A reactive cysteine, the first in a Cys-Pro-His-Cys motif, marks the site addressed here on the thiol:disulfide interchange protein DsbA from Burkholderia cepacia. Around it lie aromatic side chains, stretches of loop and several charged groups.

The target sequence: SPAAPASGKDFEVMKSPQPVSAPAGKVEVIEFFWYGCPHCYEFEPTIEAWVKKQGNNIDFKRVPVAFRDDFLPHSKLFYAVSALGISEKVTPAIFNAIHKQKNYLLTPQAQADFLATQGVDKKKFMDAYNSFSVQGEVNQSAKLLKDYAIDGVPTVVVQGKYKTGPAYTNSIPGTAQVLDFLVKQVQDKKL

The starting binder, a helical miniprotein of 84 residues: MTEEEKEFEEAVKKFFDKAEKVSEIQREYVETKDPEKFDQLLMAFKELVETWKGLSEKTKESFLPHVRQELRMIEKLKKEYEAQ

Folding the sequences together gives this model.
Amino acid sequence: SPAAPASGKDFEVMKSPQPVSAPAGKVEVIEFFWYGCPHCYEFEPTIEAWVKKQGNNIDFKRVPVAFRDDFLPHSKLFYAVSALGISEKVTPAIFNAIHKQKNYLLTPQAQADFLATQGVDKKKFMDAYNSFSVQGEVNQSAKLLKDYAIDGVPTVVVQGKYKTGPAYTNSIPGTAQVLDFLVKQVQDKKL
Amino acid sequence: MTEEEKEFEEAVKKFFDKAEKVSEIQREYVETKDPEKFDQLLMAFKELVETWKGLSEKTKESFLPHVRQELRMIEKLKKEYEAQ
Repeated sequence: SPAAPASGKDFEVMKSPQPVSAPAGKVEVIEFFWYGCPHCYEFEPTIEAWVKKQGNNIDFKRVPVAFRDDFLPHSKLFYAVSALGISEKVTPAIFNAIHKQKNYLLTPQAQADFLATQGVDKKKFMDAYNSFSVQGEVNQSAKLLKDYAIDGVPTVVVQGKYKTGPAYTNSIPGTAQVLDFLVKQVQDKKL
Repeated sequence: MTEEEKEFEEAVKKFFDKAEKVSEIQREYVETKDPEKFDQLLMAFKELVETWKGLSEKTKESFLPHVRQELRMIEKLKKEYEAQ
């Protein structure tokens, strides 16, 4: 039978574990991602299905990554649609716009125009995009990127301690298997 | 759009066309373990790097983190390929 996921191969134990804010009885799972990353695009259907499968076992969060300021509009996009309560609904369309339609969504106007085709009011989007709340979330995401020592995307962090992702496992289906393992080990208090 | 914004978006298109090709071949190699796909992956990555080298200095900086990440992923796959 296949060997169990291995530390140092299929996932990494973080040198500086981070505080966990998940409700009691749930395992915290954070995906660090970037809308513009082809690997994130390819991973999106798998992580979405995996999160649905896990249901109440996990507290799932996403943190957008901008390794360069040129891509901060994508982080603002994420927090703006999150503030409008529609992130889950529009995330597949945003990925598809960038990667299939080659509409890179690198300006707030391009984002507003695109989201209007998805039924989102332009003024509500622009107000959210330009809000102090979204700017604060973007600033916090930059801090999290540093604190979690994120150097690539997508990266999934389980319980503030265990990093994995397609770059660790060399496989998108394999990443889901590693995530199953890590959640179970944390639930069983073996990790 | 300003001329600067148009120039950056053109660079994004050129670079990401190659990056998506690398990602697609990488996925195919991982799914099949076909040595021919590994050879194709290395060639696609070479094309990505050549495209990146052809960008302006400012735009090269914008994409450097992606190039570094892709190199790390490919080096890991290469190590595993050579260990088989």

Every structure and every effect on binding described here is a computed estimate, and none is measured. The binder's first helix runs past target Tyr104, Trp34 and Pro38, while its third meets target Phe71, Arg68, Val153 and Asn170. Each variant is compared with the parent, the best design so far, and its substitutions are kept only if it ranks higher. Substitutions always refer to the binder.

The predicted binding verdict on Glu24→Arg is steady. Either side chain only grazes target Glu42 from helix 1. Reversing the charge might seem to offer a salt bridge, but none forms, and the starting design remains the parent.

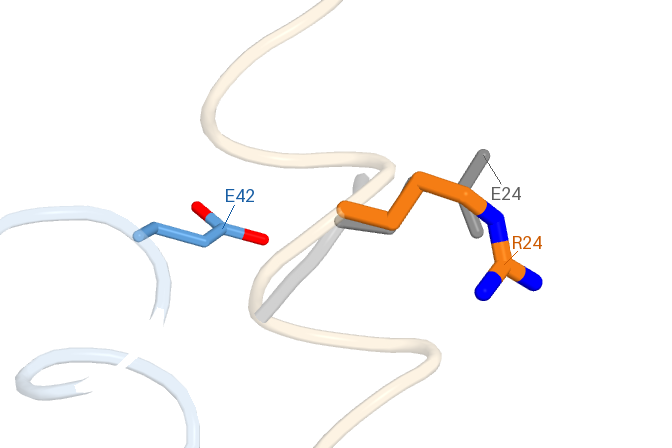
Glu24→Arg beside target Glu42, with the old side chain in gray, the new one in orange and the target in blue. Throughout, dashed lines are the polar contacts of just the one model drawn; a bond that most other predictions lack is treated as absent in the text.

The model says Phe8→Leu + Gln26→His leaves the interface about as strong as before. In helix 1, the smaller leucine keeps target Asp70 and Leu106 but lets go of Phe71. His26 hydrogen-bonds to target Asn170, where the glutamine only brushed His39. Gains and losses may cancel, and neither substitution is kept.

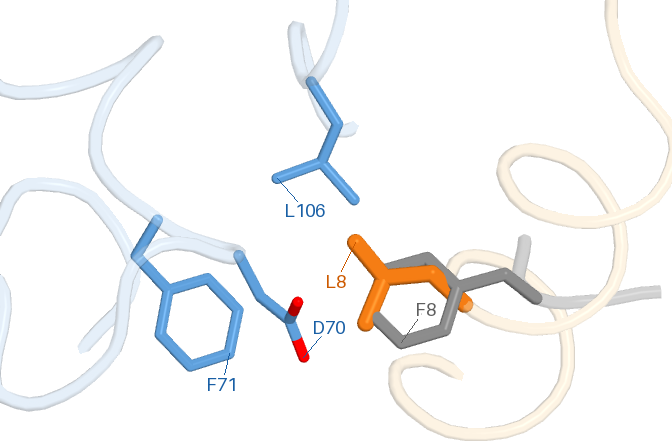
Phe8→Leu with target Asp70, Phe71 and Leu106.

For Asp17→Glu + Lys76→Trp, the expected consequence for complex formation is a large loss. Position 17 gives up faint contact with target Lys102 and Tyr104, while Trp76 in helix 3 rests on target Asn170 as the lysine did. These modest changes do not explain so steep a fall.

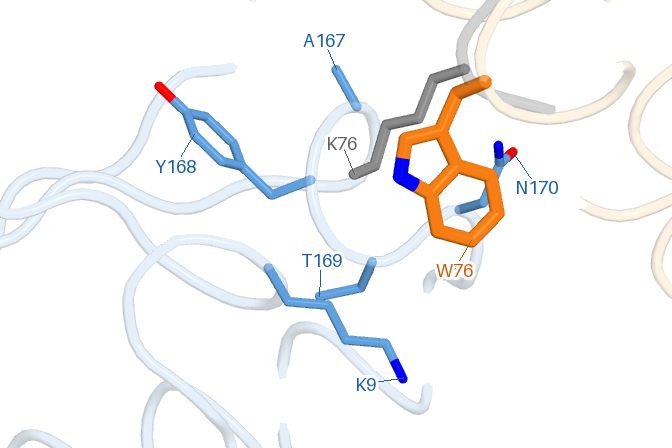
Lys76→Trp near target Lys9, Ala167, Tyr168 and Asn170.

With Ser23→Met in the binder, predicted binding improves. The helix 1 serine hydrogen-bonded to target His39 and Glu42; methionine lies against both and reaches Pro38 as well. Exposed hydrogen bonds compete with water, so covering the proline and histidine rings with a flexible, nonpolar chain is plausibly worth more. This variant becomes the parent.

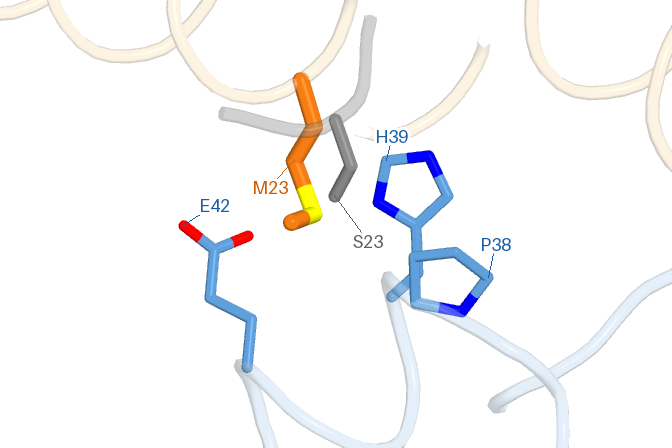
Ser23→Met with target Pro38, His39 and Glu42.

In the model, Ser62→Asp neither strengthens nor weakens the interface. The helix 3 serine hydrogen-bonds to target Asp70. Aspartate instead forms a salt bridge with target Arg68, but brings its negative charge close to Asp70. Attraction and repulsion probably offset each other, and the parent stands.

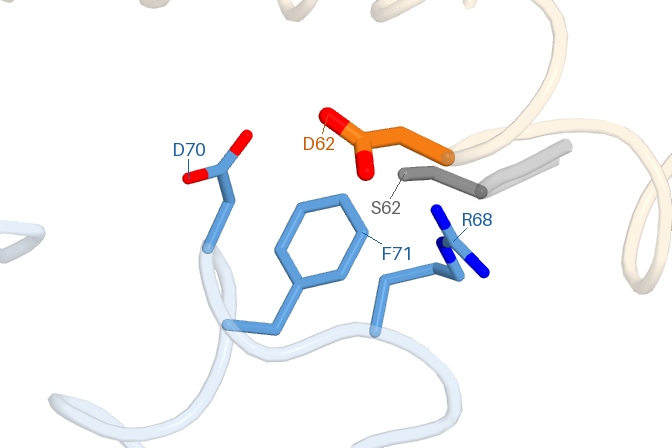
Ser62→Asp with target Arg68, Asp70 and Phe71.

Ser62→Ile brings a large computed loss in complex formation. Isoleucine touches target Trp34 and Phe71 but abandons Arg68 and the hydrogen bond to Asp70, and binder Phe8 parts from target Asp70 and Phe71. A branched, nonpolar side chain seems ill suited to this charged edge of the aromatic patch.

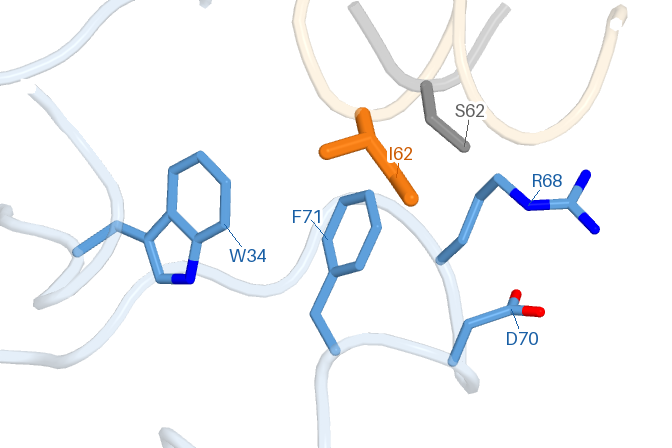
Ser62→Ile with target Trp34, Arg68, Asp70 and Phe71.

The verdict on Phe8→His + Phe16→Ser + Leu77→Ser is that modelled binding worsens. His8 and Ser77 gain hydrogen bonds to target Asp70 and Asn170, respectively, but Ser16 no longer reaches the target Trp34 and Pro38 that the phenylalanine covered. Losing that ring is a likely cause, though the three effects cannot be separated.

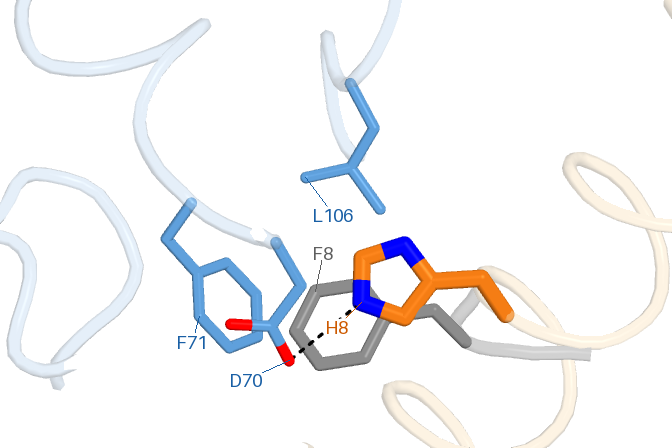
Phe8→His with target Asp70, Phe71 and Leu106.

According to the model, Lys14→Glu weakens the interface. Neither residue has a lasting contact with the target from this helix 1 position. Elsewhere, binder Arg72 loses its salt bridge to target Asp151, but the local contacts offer no explanation.

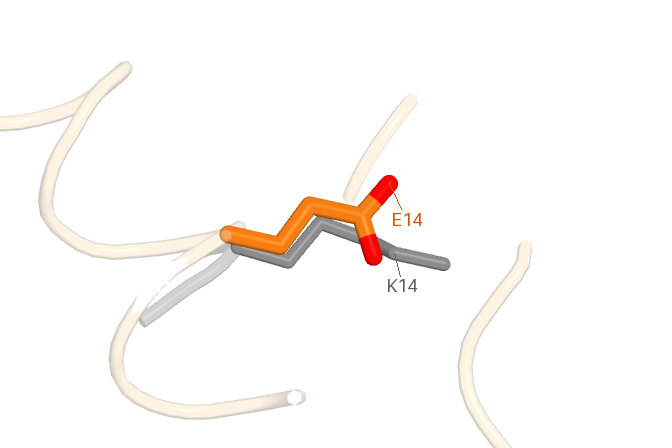
Lys14→Glu, with no target residue near enough to draw.

The computed consequence of Val12→Lys + Met23→Arg + Glu61→Lys is a large loss, with no reliable placement of the binder. In the parent, Val12 meets target Tyr104, Met23 covers target Pro38 and His39, and Glu61 pairs with target Arg68. Charging two packing positions and reversing one partner in a salt bridge could each do harm, but the new contacts are unknown.

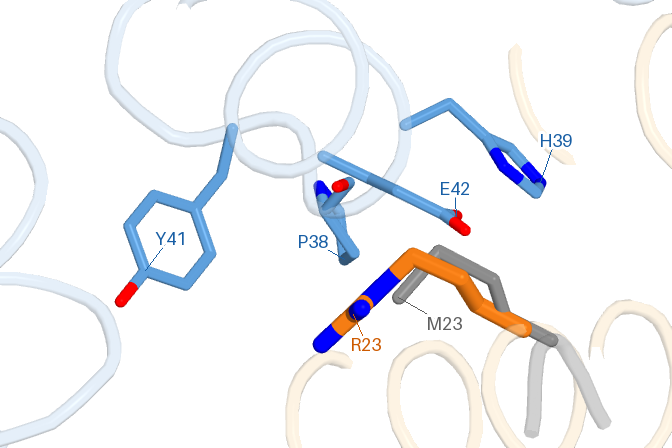
Met23→Arg with target Pro38, His39, Tyr41 and Glu42.

With Pro65→Phe + His66→Asn, predicted binding worsens. In helix 3, Phe65 keeps the proline's contact with target Phe67 and adds Asp151 and Gly152. Asn66 only skims target Trp34, as the histidine skimmed Cys37 and His39. Binder Glu9 meanwhile leaves target Tyr104 and Leu106, so added bulk on one helix may unsettle the other.

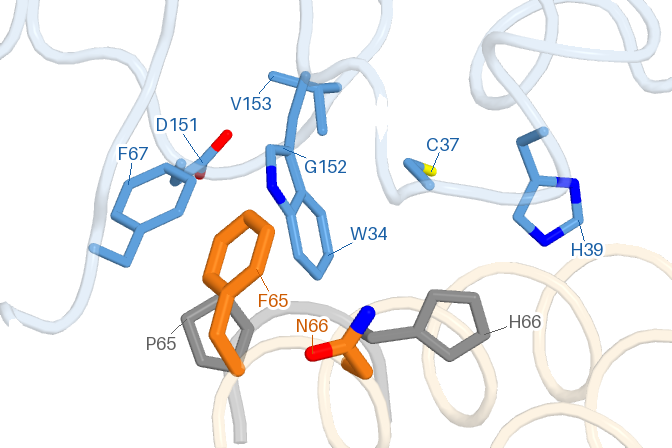
Pro65→Phe + His66→Asn among target Trp34, Cys37, His39, Phe67, Asp151 and Gly152.

The model finds that Lys58→Arg + His66→Gln weakens the interface. Lys58 in helix 3 is only loosely near target Arg68 and Asp70; arginine forms a salt bridge with the aspartate but also approaches the like charge of Arg68. Gln66 stays marginal beside target Cys37 and His39. Either substitution could be responsible.

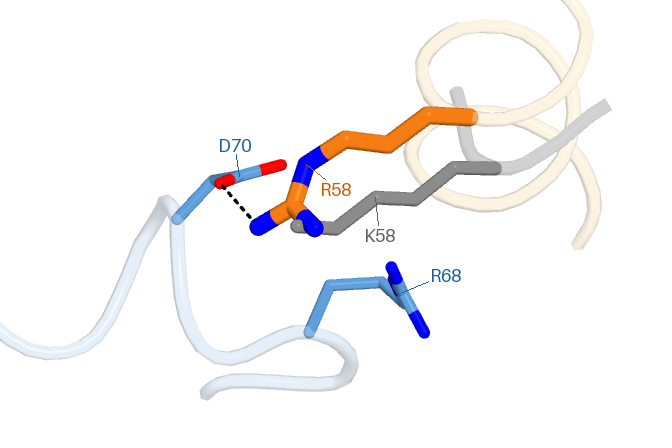
Lys58→Arg with target Arg68 and Asp70.

For Glu9→Asp + Lys13→Ile + Pro65→Phe, a large loss in complex formation is expected. The shorter Asp9 loses target Tyr104 and Leu106, although Ile13 still touches the tyrosine. Phe65 spreads from target Phe67 onto Gly152 and Val153, while binder Glu61 loses its salt bridge to target Arg68. Again, wider contact at position 65 comes with losses elsewhere.

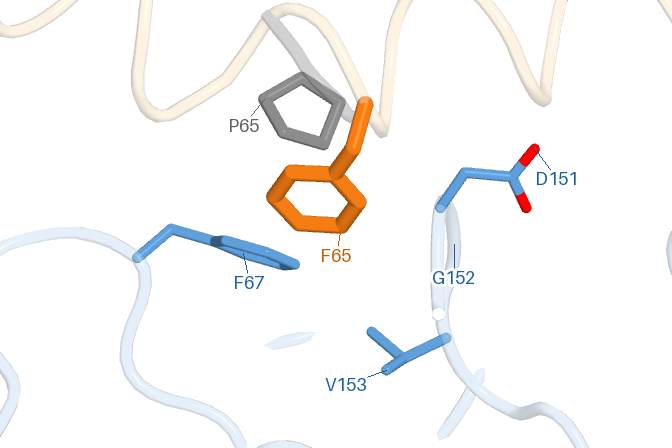
Pro65→Phe with target Phe67, Asp151, Gly152 and Val153.

The computed binding verdict on Glu9→Tyr + Phe16→Tyr + Val30→Gln is a decline. Tyr16 and Gln30 hydrogen-bond to the target backbone at Gly36 and Asn170, respectively. However, position 16 leaves target Trp34 and position 9 leaves target Leu106. The new polar bonds apparently fail to repay the lost packing.

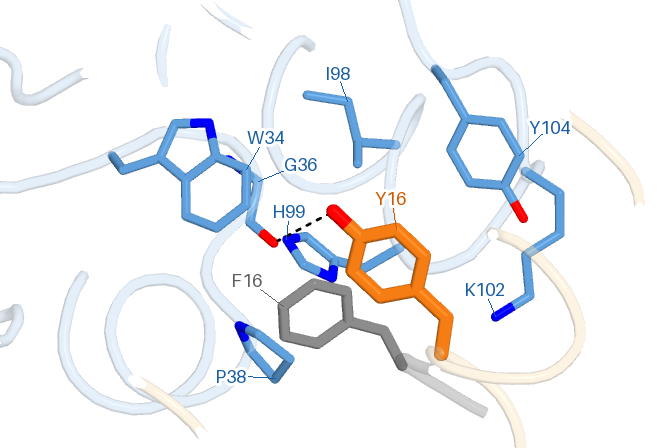
Phe16→Tyr among target Trp34, Gly36, Pro38, His99 and Tyr104.

The model says Pro65→Asp weakens the interface. Both residues lie on target Phe67, but a carboxylate is presumably a poorer partner for that ring than the compact hydrocarbon of proline. Binder Glu61 also loses its salt bridge to target Arg68, and binder Ser62 its contact there.

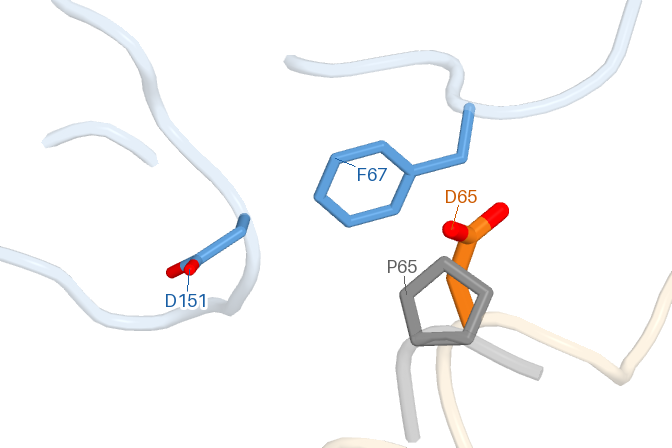
Pro65→Asp with target Phe67 and Asp151.

Gln26→Tyr + His66→Gln carries a predicted loss in complex formation. Tyr26 keeps the hydrogen bond that glutamine makes to target Asn170 in this parent and adds contact with His39, while Gln66 only brushes its target neighbours. Binder Glu9 slips from target Tyr104 and Leu106, and binder Glu31 nears the like charge of target Glu42, either of which may contribute.

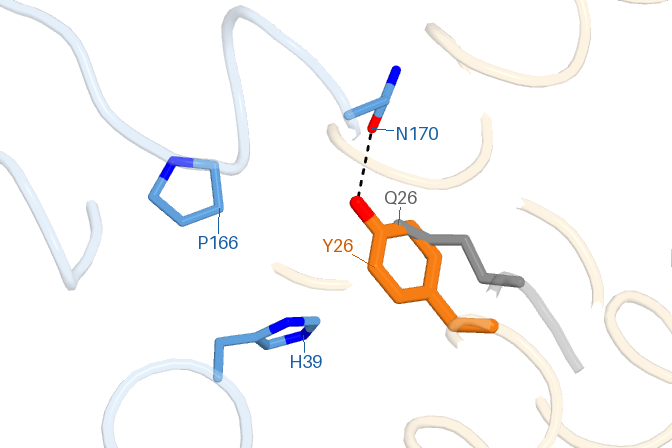
Gln26→Tyr with target His39, Pro166 and Asn170.

With Val12→Gln + Lys53→Leu, modelled binding improves. The longer glutamine retains target Tyr104 and also reaches Trp34. Position 53, in helix 2, has no lasting target contact before or after, so any effect there is probably on the binder's own fold. The credit cannot be divided, and both substitutions pass into the new parent.

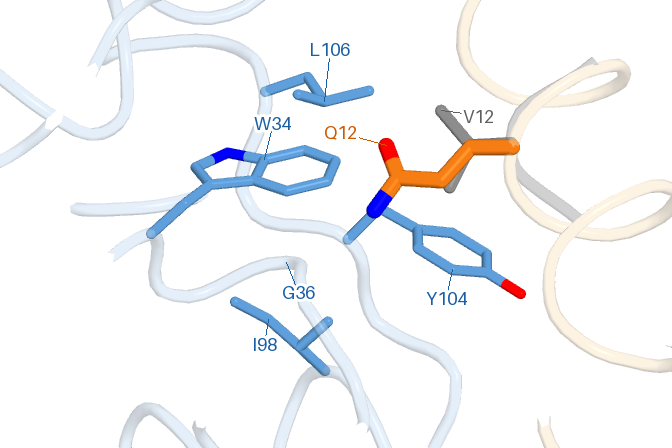
Val12→Gln among target Trp34, Gly36, Ile98, Tyr104 and Leu106.

In the model, Ala19→Leu + Ser62→Asp + His66→Phe strengthens the interface. Where histidine hardly met target His39, Phe66 nestles among target Trp34, Cys37, Phe67, Phe71 and Val153. Leu19 reaches target Pro38, which alanine did not, and Asp62 again sits between attraction to target Arg68 and repulsion from Asp70. Since Asp62 alone was neutral in an earlier parent, the new nonpolar packing is the likelier source of the gain. All three are kept.

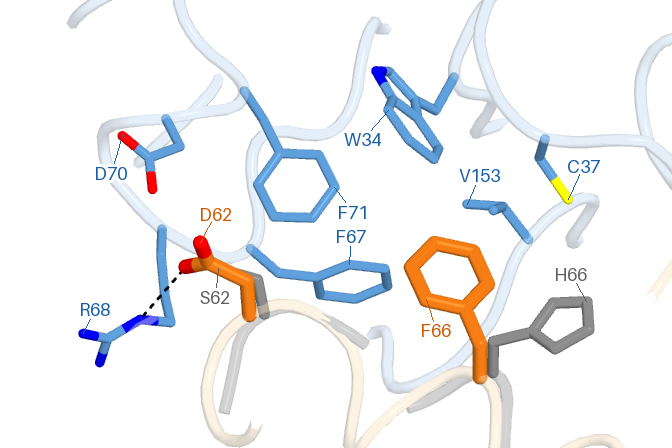
Ser62→Asp + His66→Phe among target Trp34, Cys37, Phe67, Arg68, Asp70, Phe71 and Val153.

The best design overall thus carries Val12→Gln + Ala19→Leu + Ser23→Met + Lys53→Leu + Ser62→Asp + His66→Phe. It ranks far above the start, and its interface is predicted with confidence.

Its sequence: MTEEEKEFEEAQKKFFDKLEKVMEIQREYVETKDPEKFDQLLMAFKELVETWLGLSEKTKEDFLPFVRQELRMIEKLKKEYEAQ

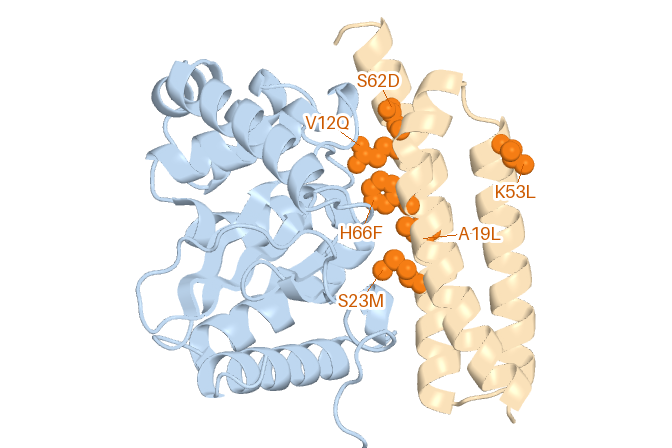
The whole final complex, with the target in pale blue, the binder in pale orange and the side chains that differ from the start as orange spheres.

Against this target, the predictions favor nonpolar cover around the reactive cysteine. Binder Phe66 occupies the aromatic patch of target Trp34, Phe67 and Phe71, while binder Phe16, Leu19 and Met23 gather around target Pro38. Of these, only Met23 shows its benefit as a single substitution. The favored design also has a compact proline at 65, and side chains at 9, 12 and 13 long enough to lie on target Tyr104.

Around this core, the predictions favor polar partners: binder Glu61 for target Arg68, binder Arg72 for target Asp151, binder Glu70 for target His39, and binder Gln69 for the backbone of target Val153. Position 62 accepts serine or aspartate. Because target Arg68 and Asp70 lie together, a charge that attracts one risks repelling the other.

The predictions disfavor isoleucine at 62, aspartate at 65 and, for unclear reasons, glutamate at 14. Less directly, the combined variants argue against replacing Phe16, shortening Glu9, enlarging Pro65, placing an amide at 66, or putting positive charges at 12, 23 and 61 together. On this surface, an added hydrogen bond or salt bridge is not expected to make up for lost packing.